A tryptophan sits on a helix of the putative bacterial mRNA interferase YoeB, between a nonpolar helical surface and a strand that can pair with a binder's backbone. The design aimed at this site was a nanobody, numbered here sequentially rather than by an antibody scheme. All structures and binding outcomes below were computed, and none was measured experimentally.

Target: MPALQIAFSKTGWKQFQELMALDRKLFTRAMDLIDVAARDPFGGIGKPEPLKHQLAGCWSRRINERHRLVYRVDGNDLVVLACLYHYGDDH

Starting nanobody: QVQLVETGGGLVQAGGSLRLSCAASGNILSFMMMGWYRQAPGKQRELVAAIMKSGRRIYADSVQGRFTISRDNAKNAVYLQMNSLTPEDTAVYFCNAIRRPSSSSTYTYAYWGQGTQVTVSS

The predicted pose of the binder on its target:
């Protein structure tokens, strides 16, 4: 199947840039997950899981023990919604 | 809709230099970021260098001091000057650009070129 177009919400774009500056290995992992999700939104690496409640219709994949790639399919777009667990998430 | 075309790849001996070019086809566009990624066989795609709309440049640690990213806004083009090349730099190099198609667009989009092969022989 052809890959979905990779897109970012406003928050997703902000966090993508933050992750790039924070840790290049985690950024590389996140890009790998995005590429996989664009080809197969619901399967593959990172333990893809559907989210519930206010995030119903969205999916997540594990970047590491703390950070998740959160995304959804919108037409022909694979939309990245988040990729960084931010300040205030309890150390 | 936005097509990125990389040129300048090829075979070079260790210690040599190459200059990669990437230009967007289509209308003149304001990109939020342009950059270069690379992927060696069996490895994940990694960031090499990026230049933000502001002009801020970002480099991978492994290329800092050897590679220089530059931009020509009039041509919607980005360049990667690669000096002091080693066999570890061997990879397919991909141009990337990030753009919001219009002020009314819901999303910001990533575009990728098809890649250009760089091979550094010992």
């Amino acid at each position: 199947m052809p890959a979905l177009q990779i897109a970012f919400s406003k928050t997703g774009w902000k966090q993508f840039q933050e992750l790039m500056a924070l840790d290049r290995k985690l950024f590389t992992r996140a890009m790998d997950l995005i590429d996989v999700a664009a080809r197969d939104p619901f399967g593959g690496i990172g333990k893809p899981e559907p989210l519930k409640h206010q995030l119903a219709g969205c999916w997540s994949r594990r970047i590491n023990e703390r950070h998740r790639l959160v995304y959804r399919v919108d037409g022909n777009d694979l939309v990245v919604l988040a990729c960084l667990y931010h300040y205030g998430d309890d150390h | 809709q936005v097509q990125l075309v990389e040129t300048g790849g090829g075979l070079v001996q260790a210690g040599g230099s190459l200059r990669l070019s990437c230009a967007a086809s289509g209308n003149i566009l304001s990109f939020m970021m342009m950059g270069w990624y690379r992927q060696a066989p069996g490895k994940q795609r990694e960031l090499v260098a990026a230049i933000m709309k502001s002009g801020r440049r970002i480099y991978a640690d492994s290329v800092q001091g050897r590679f220089t990213i530059s931009r020509d806004n009039a041509k919607n083009a980005v360049y990667l000057q690669m000096n002091s090349l080693t066999p570890e730099d061997t990879a397919v190099y991909f141009c990337n650009a990030i753009r919001r198609p219009s002020s009314s667009s819901t999303y910001t989009y990533a575009y990728w070129g098809q890649g250009t092969q760089v091979t550094v022989s010992s």

That tryptophan, target Trp13, was initially contacted by binder Met32, Met33 and Ile98. CDR3 residues 107 to 110 ran along the target strand from Gln5 to Phe8, while CDR2 lay near target Met20 and Arg24. Each variant was compared with the best design so far, called the reference, beginning with the starting nanobody.

## Variant 1

All told, the p.Tyr107Phe + p.Thr108Pro + p.Tyr109Asn + p.Ala110Ser variant was predicted to bind far more weakly. It had no reliable pose. Binder Thr108 had hydrogen-bonded backbone to backbone with target Phe8, and proline, lacking an amide hydrogen, plausibly disrupted that pairing. Both tyrosine hydroxyls, which had bonded to the target, were also gone.

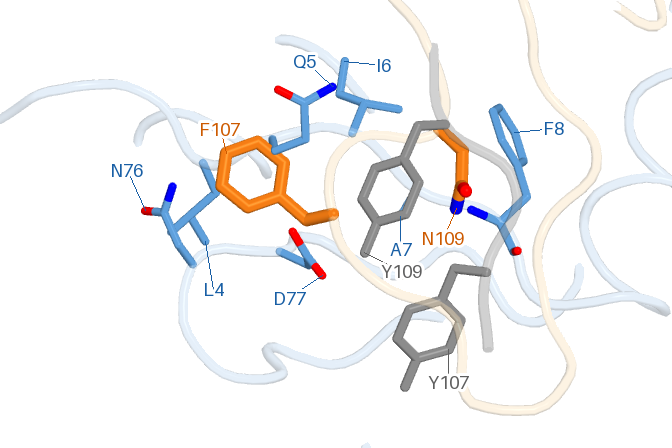
p.Tyr107Phe and p.Tyr109Asn, overlaid on the reference pose near target Ala7, Phe8 and Asp77, with old side chains gray, new ones orange and target residues blue. Each close-up shows one of several predicted models, with close polar atoms joined by dashes; the text counts only contacts that most of the models share.

## Variant 2

Following p.Met33Asn + p.Tyr107Trp + p.Tyr109Asn + p.Ala110Met, the modelled complex was much less stable. Its geometry was uncertain. Binder Met33 had covered target Trp13 and Met20, while Tyr109 had rested on target Gln5, Ala7 and Asp77. Small, polar asparagines probably replaced neither surface well.

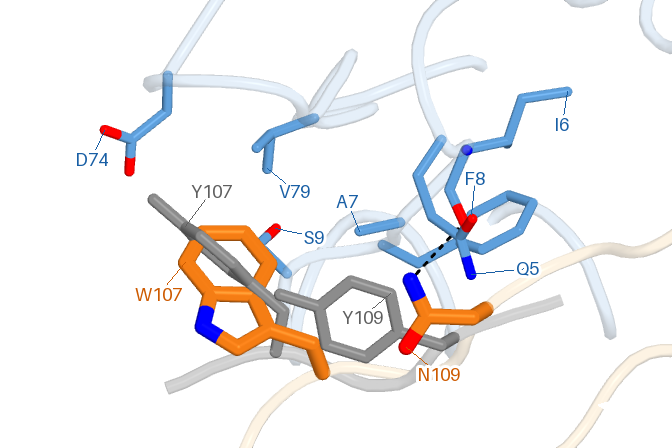
p.Tyr107Trp and p.Tyr109Asn near target Ala7, Asp74 and Val79.

## Variant 3

Built from the reference, p.Thr108Asp + p.Tyr109Arg + p.Tyr111Asp was predicted to be much the weaker binder. No dependable pose emerged. Arginine might seem a natural partner for target Asp77, but it displaced a ring that both packed and hydrogen-bonded there. The flanking aspartates, poor strand formers, may also have hurt.

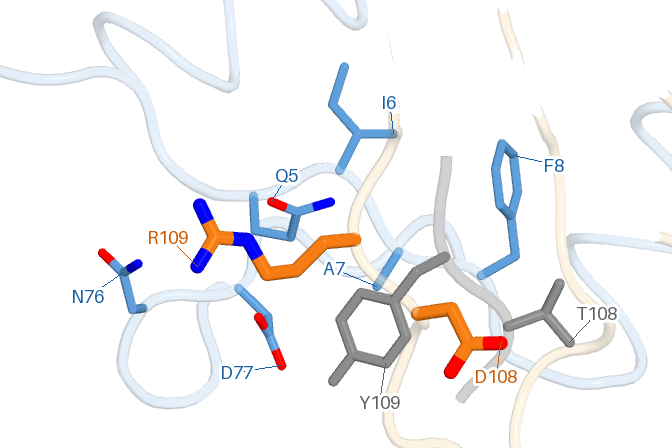
p.Tyr109Arg and p.Thr108Asp, overlaid on the reference pose near target Phe8 and Asp77.

## Variant 4

With p.Met32Phe + p.Ile98Phe + p.Tyr107Arg + p.Thr108Ile, predicted affinity increased. Binder Phe32 stayed on target Trp13, Phe98 reached Phe8 as well as Trp13, and Ile108 added Trp13 packing while keeping its backbone bond. Binder Arg107 traded tyrosine's hydrogen bonds for salt bridges to target Asp74 and Asp77, despite nearby Arg72. Binder Ala110 lost its bond to target Gln5.

Fuller burial of the tryptophan and better charge pairing could both have helped. This became the reference.

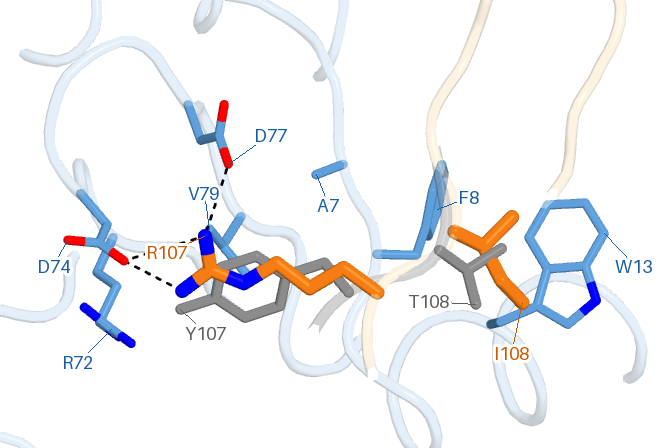
p.Tyr107Arg and p.Thr108Ile with target Trp13, Arg72, Asp74 and Asp77.

## Variant 5

Overall, the p.Met33Leu + p.Arg100Lys + p.Ala110Met variant was predicted to bind more strongly. Binder Leu33 still covered target Trp13 and Met20. The longer Met110 reached target Met31, retained its Ile6 contacts and regained the backbone bond to Gln5. Binder Arg100 had sat near the like-charged target Lys10, whereas Lys100 made no lasting contact. Added packing and reduced repulsion were both plausible contributors, and all three edits were carried forward.

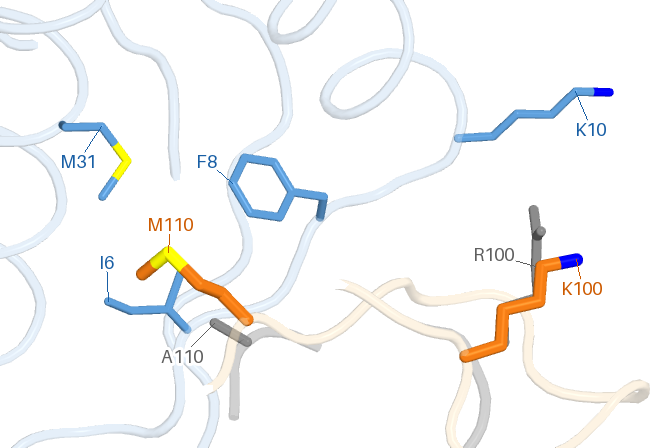
p.Ala110Met and p.Arg100Lys with target Ile6, Lys10 and Met31.

## Variant 6

After p.Ile58Met + p.Phe98Leu, the modelled complex was about equally stable. Binder Met58 extended beyond target Met20 to Ala21 and Arg24, while Leu98 kept target Phe8 and Trp13 but lost Phe16, which Phe98 had by then reached. Binder Met110 picked up target Phe8, and binder Asp61 lost its salt bridge to Arg24. Gains and losses may have cancelled, and the reference stood.

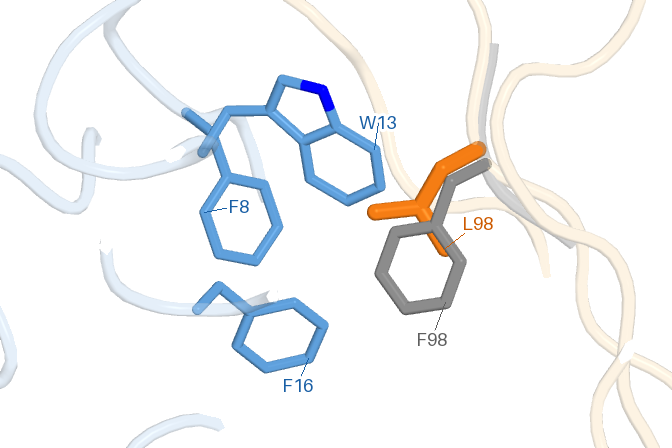
p.Phe98Leu with target Phe8, Trp13 and Phe16.

## Variant 7

Made from the reference, p.Tyr109Asp + p.Tyr111Arg was by far the weaker binder in the prediction. Binder Asp109 only grazed target Ile6 and Ala7, losing tyrosine's packing and its bond to target Asp77, whose charge it now shared. Binder Arg111 gained a hydrogen bond to target Gln5, apparently too little compensation, and framework bonds to target Asp32 and Asp35 disappeared.

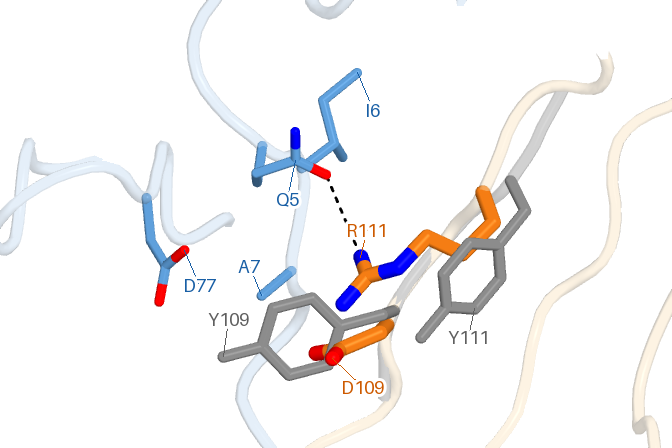
p.Tyr109Asp and p.Tyr111Arg with target Gln5, Ala7 and Asp77.

## Variant 8

With p.Phe32Tyr + p.Tyr59Phe, predicted affinity roughly matched the reference. Binder Tyr32 packed against target Trp13, which Phe32 only brushed in this comparison, though contacts with target Asp35 and Asp74 lapsed elsewhere. Binder residue 59 bonded to target Arg24 through its backbone, which probably explains why its hydroxyl was dispensable. Neither edit was kept.

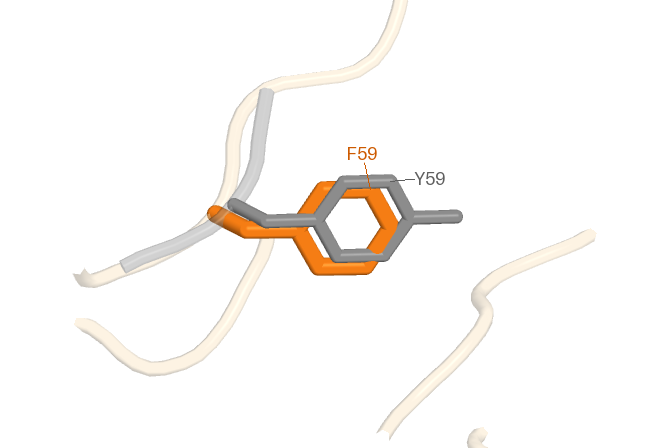
p.Tyr59Phe, with no target residue close enough to be drawn.

## Variant 9

All told, the p.Leu29Ser + p.Ile108Ser variant was expected to bind much more weakly. Contacts at the edited positions did not explain this: binder residue 29 had no steady partner either way, and Ser108 still touched target Trp13 and paired with Phe8. Elsewhere, framework contacts with target Phe27 and Asp32 were lost. Two serines may have supported the loop conformations less well.

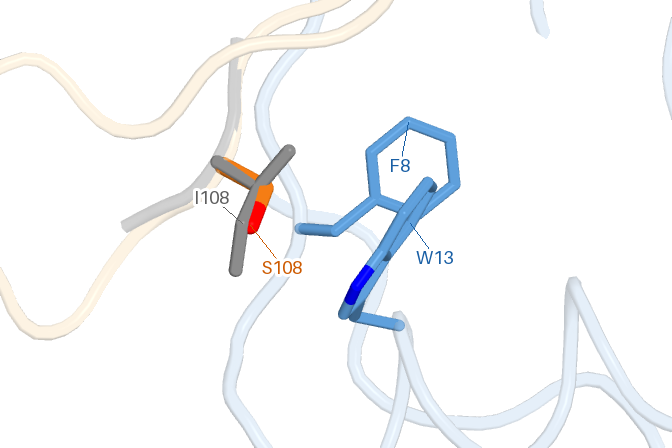
p.Ile108Ser with target Phe8 and Trp13.

## Variant 10

Following p.Ile108Arg + p.Tyr109Asp, the computed complex was far less stable. The nanobody could not be placed with confidence. Charges had replaced both the isoleucine against target Trp13 and the tyrosine bonded to target Asp77, probably sacrificing packing and setting two acids close together.

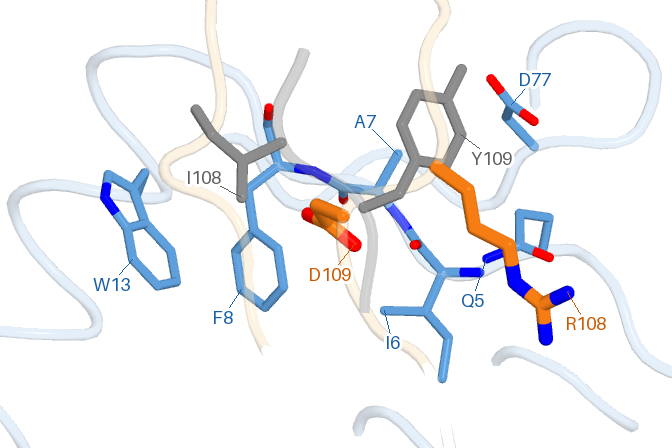
p.Tyr109Asp and p.Ile108Arg, overlaid on the reference pose near target Trp13 and Asp77.

## Variant 11

Derived from the reference, p.Arg56Phe + p.Ser105Thr was the stronger predicted binder. Binder Arg56 had scarcely reached target Ala21, whereas Phe56 packed on both Met20 and Ala21, a nonpolar patch suited to a ring. Binder Leu33 gained target Phe27 and Met52 gained Gln17 and Met20, although framework bonds to target Asp32 and Asp35 were lost. Binder residue 105 made no steady contact in either form, so Phe56 was the likelier contributor. Both edits entered the reference.

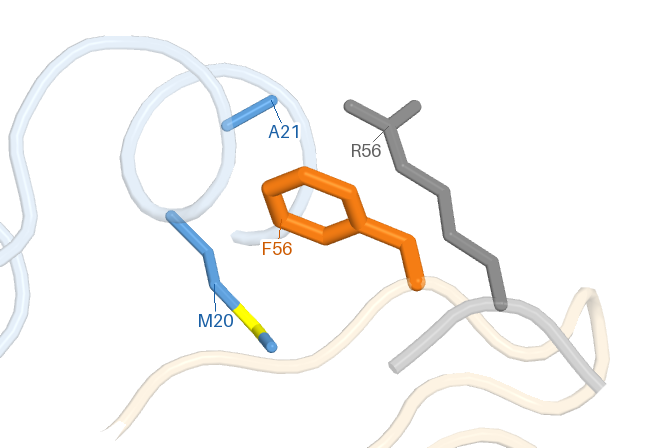
p.Arg56Phe with target Met20 and Ala21.

## Variant 12

With p.Ile58Met + p.Tyr109Gly, predicted affinity fell sharply. Binder Met58 kept isoleucine's contacts with target Met20, Arg24 and Phe27. Gly109, however, lost the ring packing and the bond to target Asp77, and neighbouring Arg107 stopped packing on target Asp74 and Val79. Since Met58 had been tolerated in variant 6, the missing tyrosine was the likely cause.

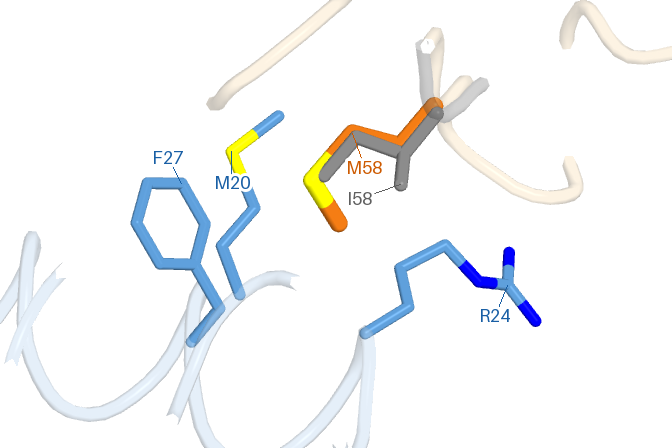
p.Ile58Met with target Met20, Arg24 and Phe27.

## Variant 13

Overall, the p.Leu33Phe + p.Ala50Ser + p.Tyr59Leu + p.Met110Ile variant was predicted to bind far more weakly. Binder Phe33 added target Phe16 and Gln17 to its contacts, and Ile110 kept those of methionine. But binder Ser50 largely lost target Met20, and Leu59 lost the backbone bond to target Arg24. The bulkier Phe33 may have displaced CDR2, although no edit was isolated.

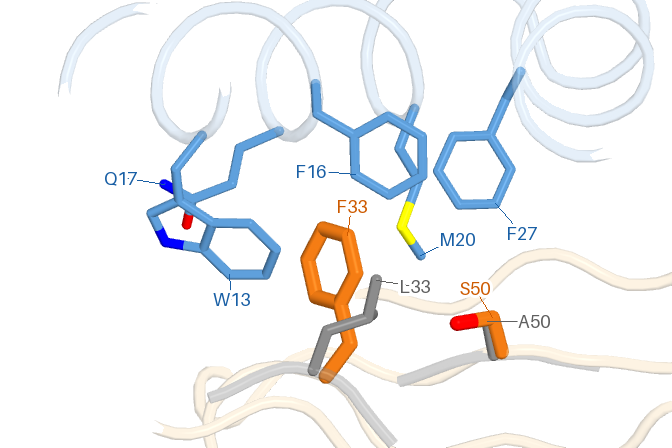
p.Leu33Phe and p.Ala50Ser with target Trp13, Phe16, Met20 and Phe27.

## Variant 14

After p.Ile58Thr + p.Met110Tyr, the modelled complex was much less stable. The smaller binder Thr58 no longer reached target Phe27. Binder Tyr110 still packed on target Ile6 and Met31 and gained a hydrogen bond to Asp35, but lost the backbone bonds to Gln5 and Ile6. Accommodating the ring probably pulled the paired strands apart.

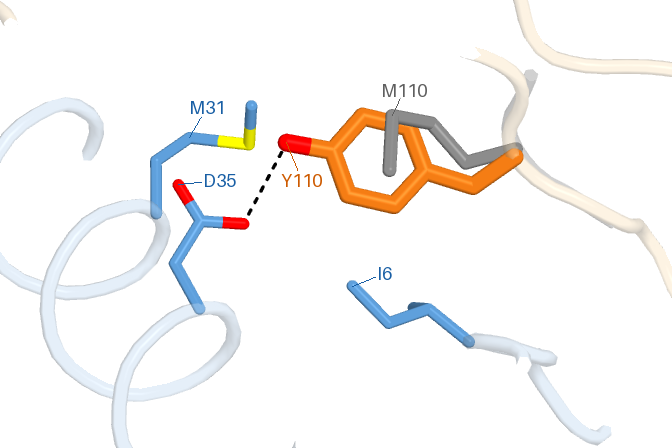
p.Met110Tyr with target Ile6, Met31 and Asp35.

## Variant 15

Built from the reference, p.Tyr59Phe + p.Ile108Leu + p.Tyr109Phe + p.Tyr111Leu was predicted to be much the weaker binder. Its pose was unreliable. Phe59 had been tolerated earlier, so suspicion fell on CDR3. There, Phe109 lacked the hydroxyl that had bonded to target Asp77, and Leu108 lacked the beta branching that favors a strand.

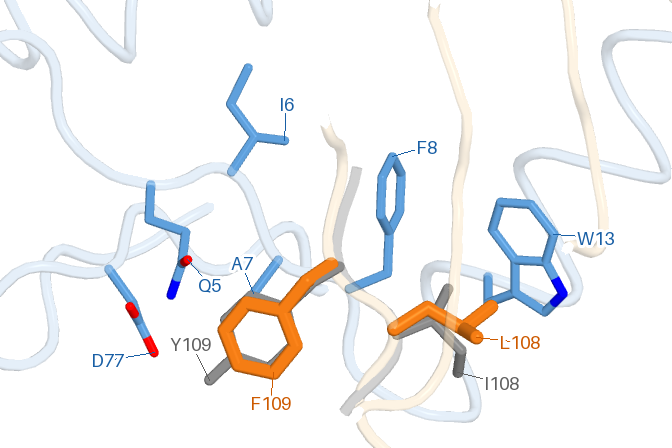
p.Tyr109Phe and p.Ile108Leu with target Ala7, Trp13 and Asp77.

## Variant 16

With p.Leu33Lys + p.Arg107Asn + p.Met110Ile, predicted affinity dropped steeply. No trustworthy pose remained. Lysine put a charge where leucine had met target Trp13, Met20 and Phe27, and neutral asparagine could not reproduce arginine's salt bridges to target Asp74 and Asp77. Either could have been costly, and Ile110 may have contributed.

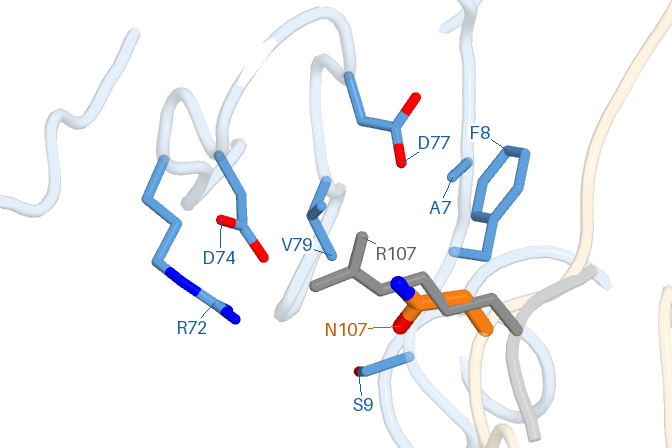
p.Arg107Asn with target Arg72, Asp74 and Asp77.

## Variant 17

All told, the p.Ile58Tyr + p.Tyr109Asn variant was expected to bind far more weakly. Its placement was uncertain. Tyrosine may have crowded the space binder Ile58 had filled against target Met20, Arg24 and Phe27, while Asn109 was probably too small to cover target Gln5 and Ala7 and also reach Asp77.

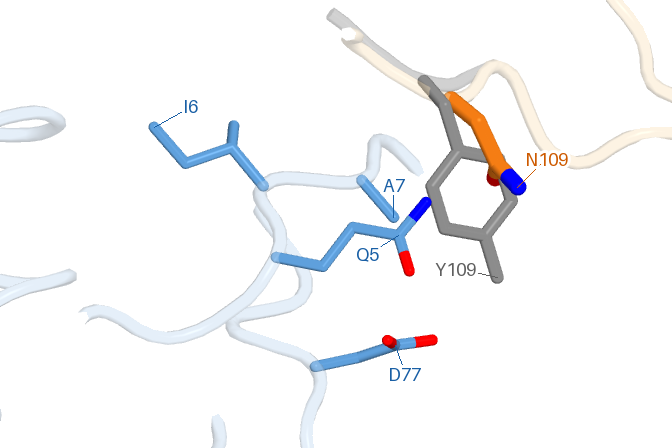
p.Tyr109Asn with target Gln5, Ala7 and Asp77.

## What this target wants

The best design was variant 11, which also carried the edits of variants 4 and 5. It had a confidently modelled interface and was predicted to bind far better than the start.

Final nanobody: QVQLVETGGGLVQAGGSLRLSCAASGNILSFFLMGWYRQAPGKQRELVAAIMKSGFRIYADSVQGRFTISRDNAKNAVYLQMNSLTPEDTAVYFCNAFRKPSSSTTRIYMYWGQGTQVTVSS

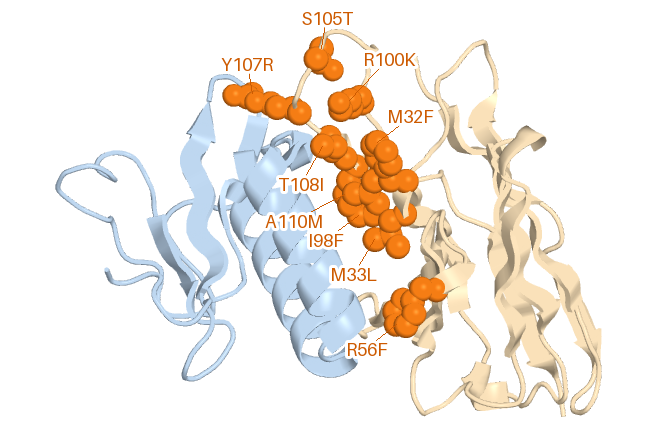
The final complex, with the target pale blue, the binder pale orange and side chains that differ from the start as orange spheres.

The predictions favored a CDR3 paired with the target strand through the backbones of binder residues 108 and 110. Its preferred side chains were arginine at 107 for target Asp74 and Asp77, isoleucine at 108 against Trp13, tyrosine at 109 for packing and the Asp77 hydrogen bond, and methionine at 110 against Ile6 and Met31. Every variant lacking Tyr109 fared far worse, though each carried other edits too.

On the helices, the predictions favored nonpolar cover: an aromatic at binder 32, leucine at 33 and phenylalanine or leucine at 98 around target Trp13, then Ala50, Phe56 and isoleucine or methionine at 58 around target Met20. Binder Asp61 and the backbone of residue 59 held target Arg24.

They disfavored polar or charged replacements at binder 33 and 108, proline in the paired strand, and larger rings at 33, 58 or 110. Because edits always came in groups, these preferences remain inferences, and contacts gained around the edges did not make up for disturbing the central ones.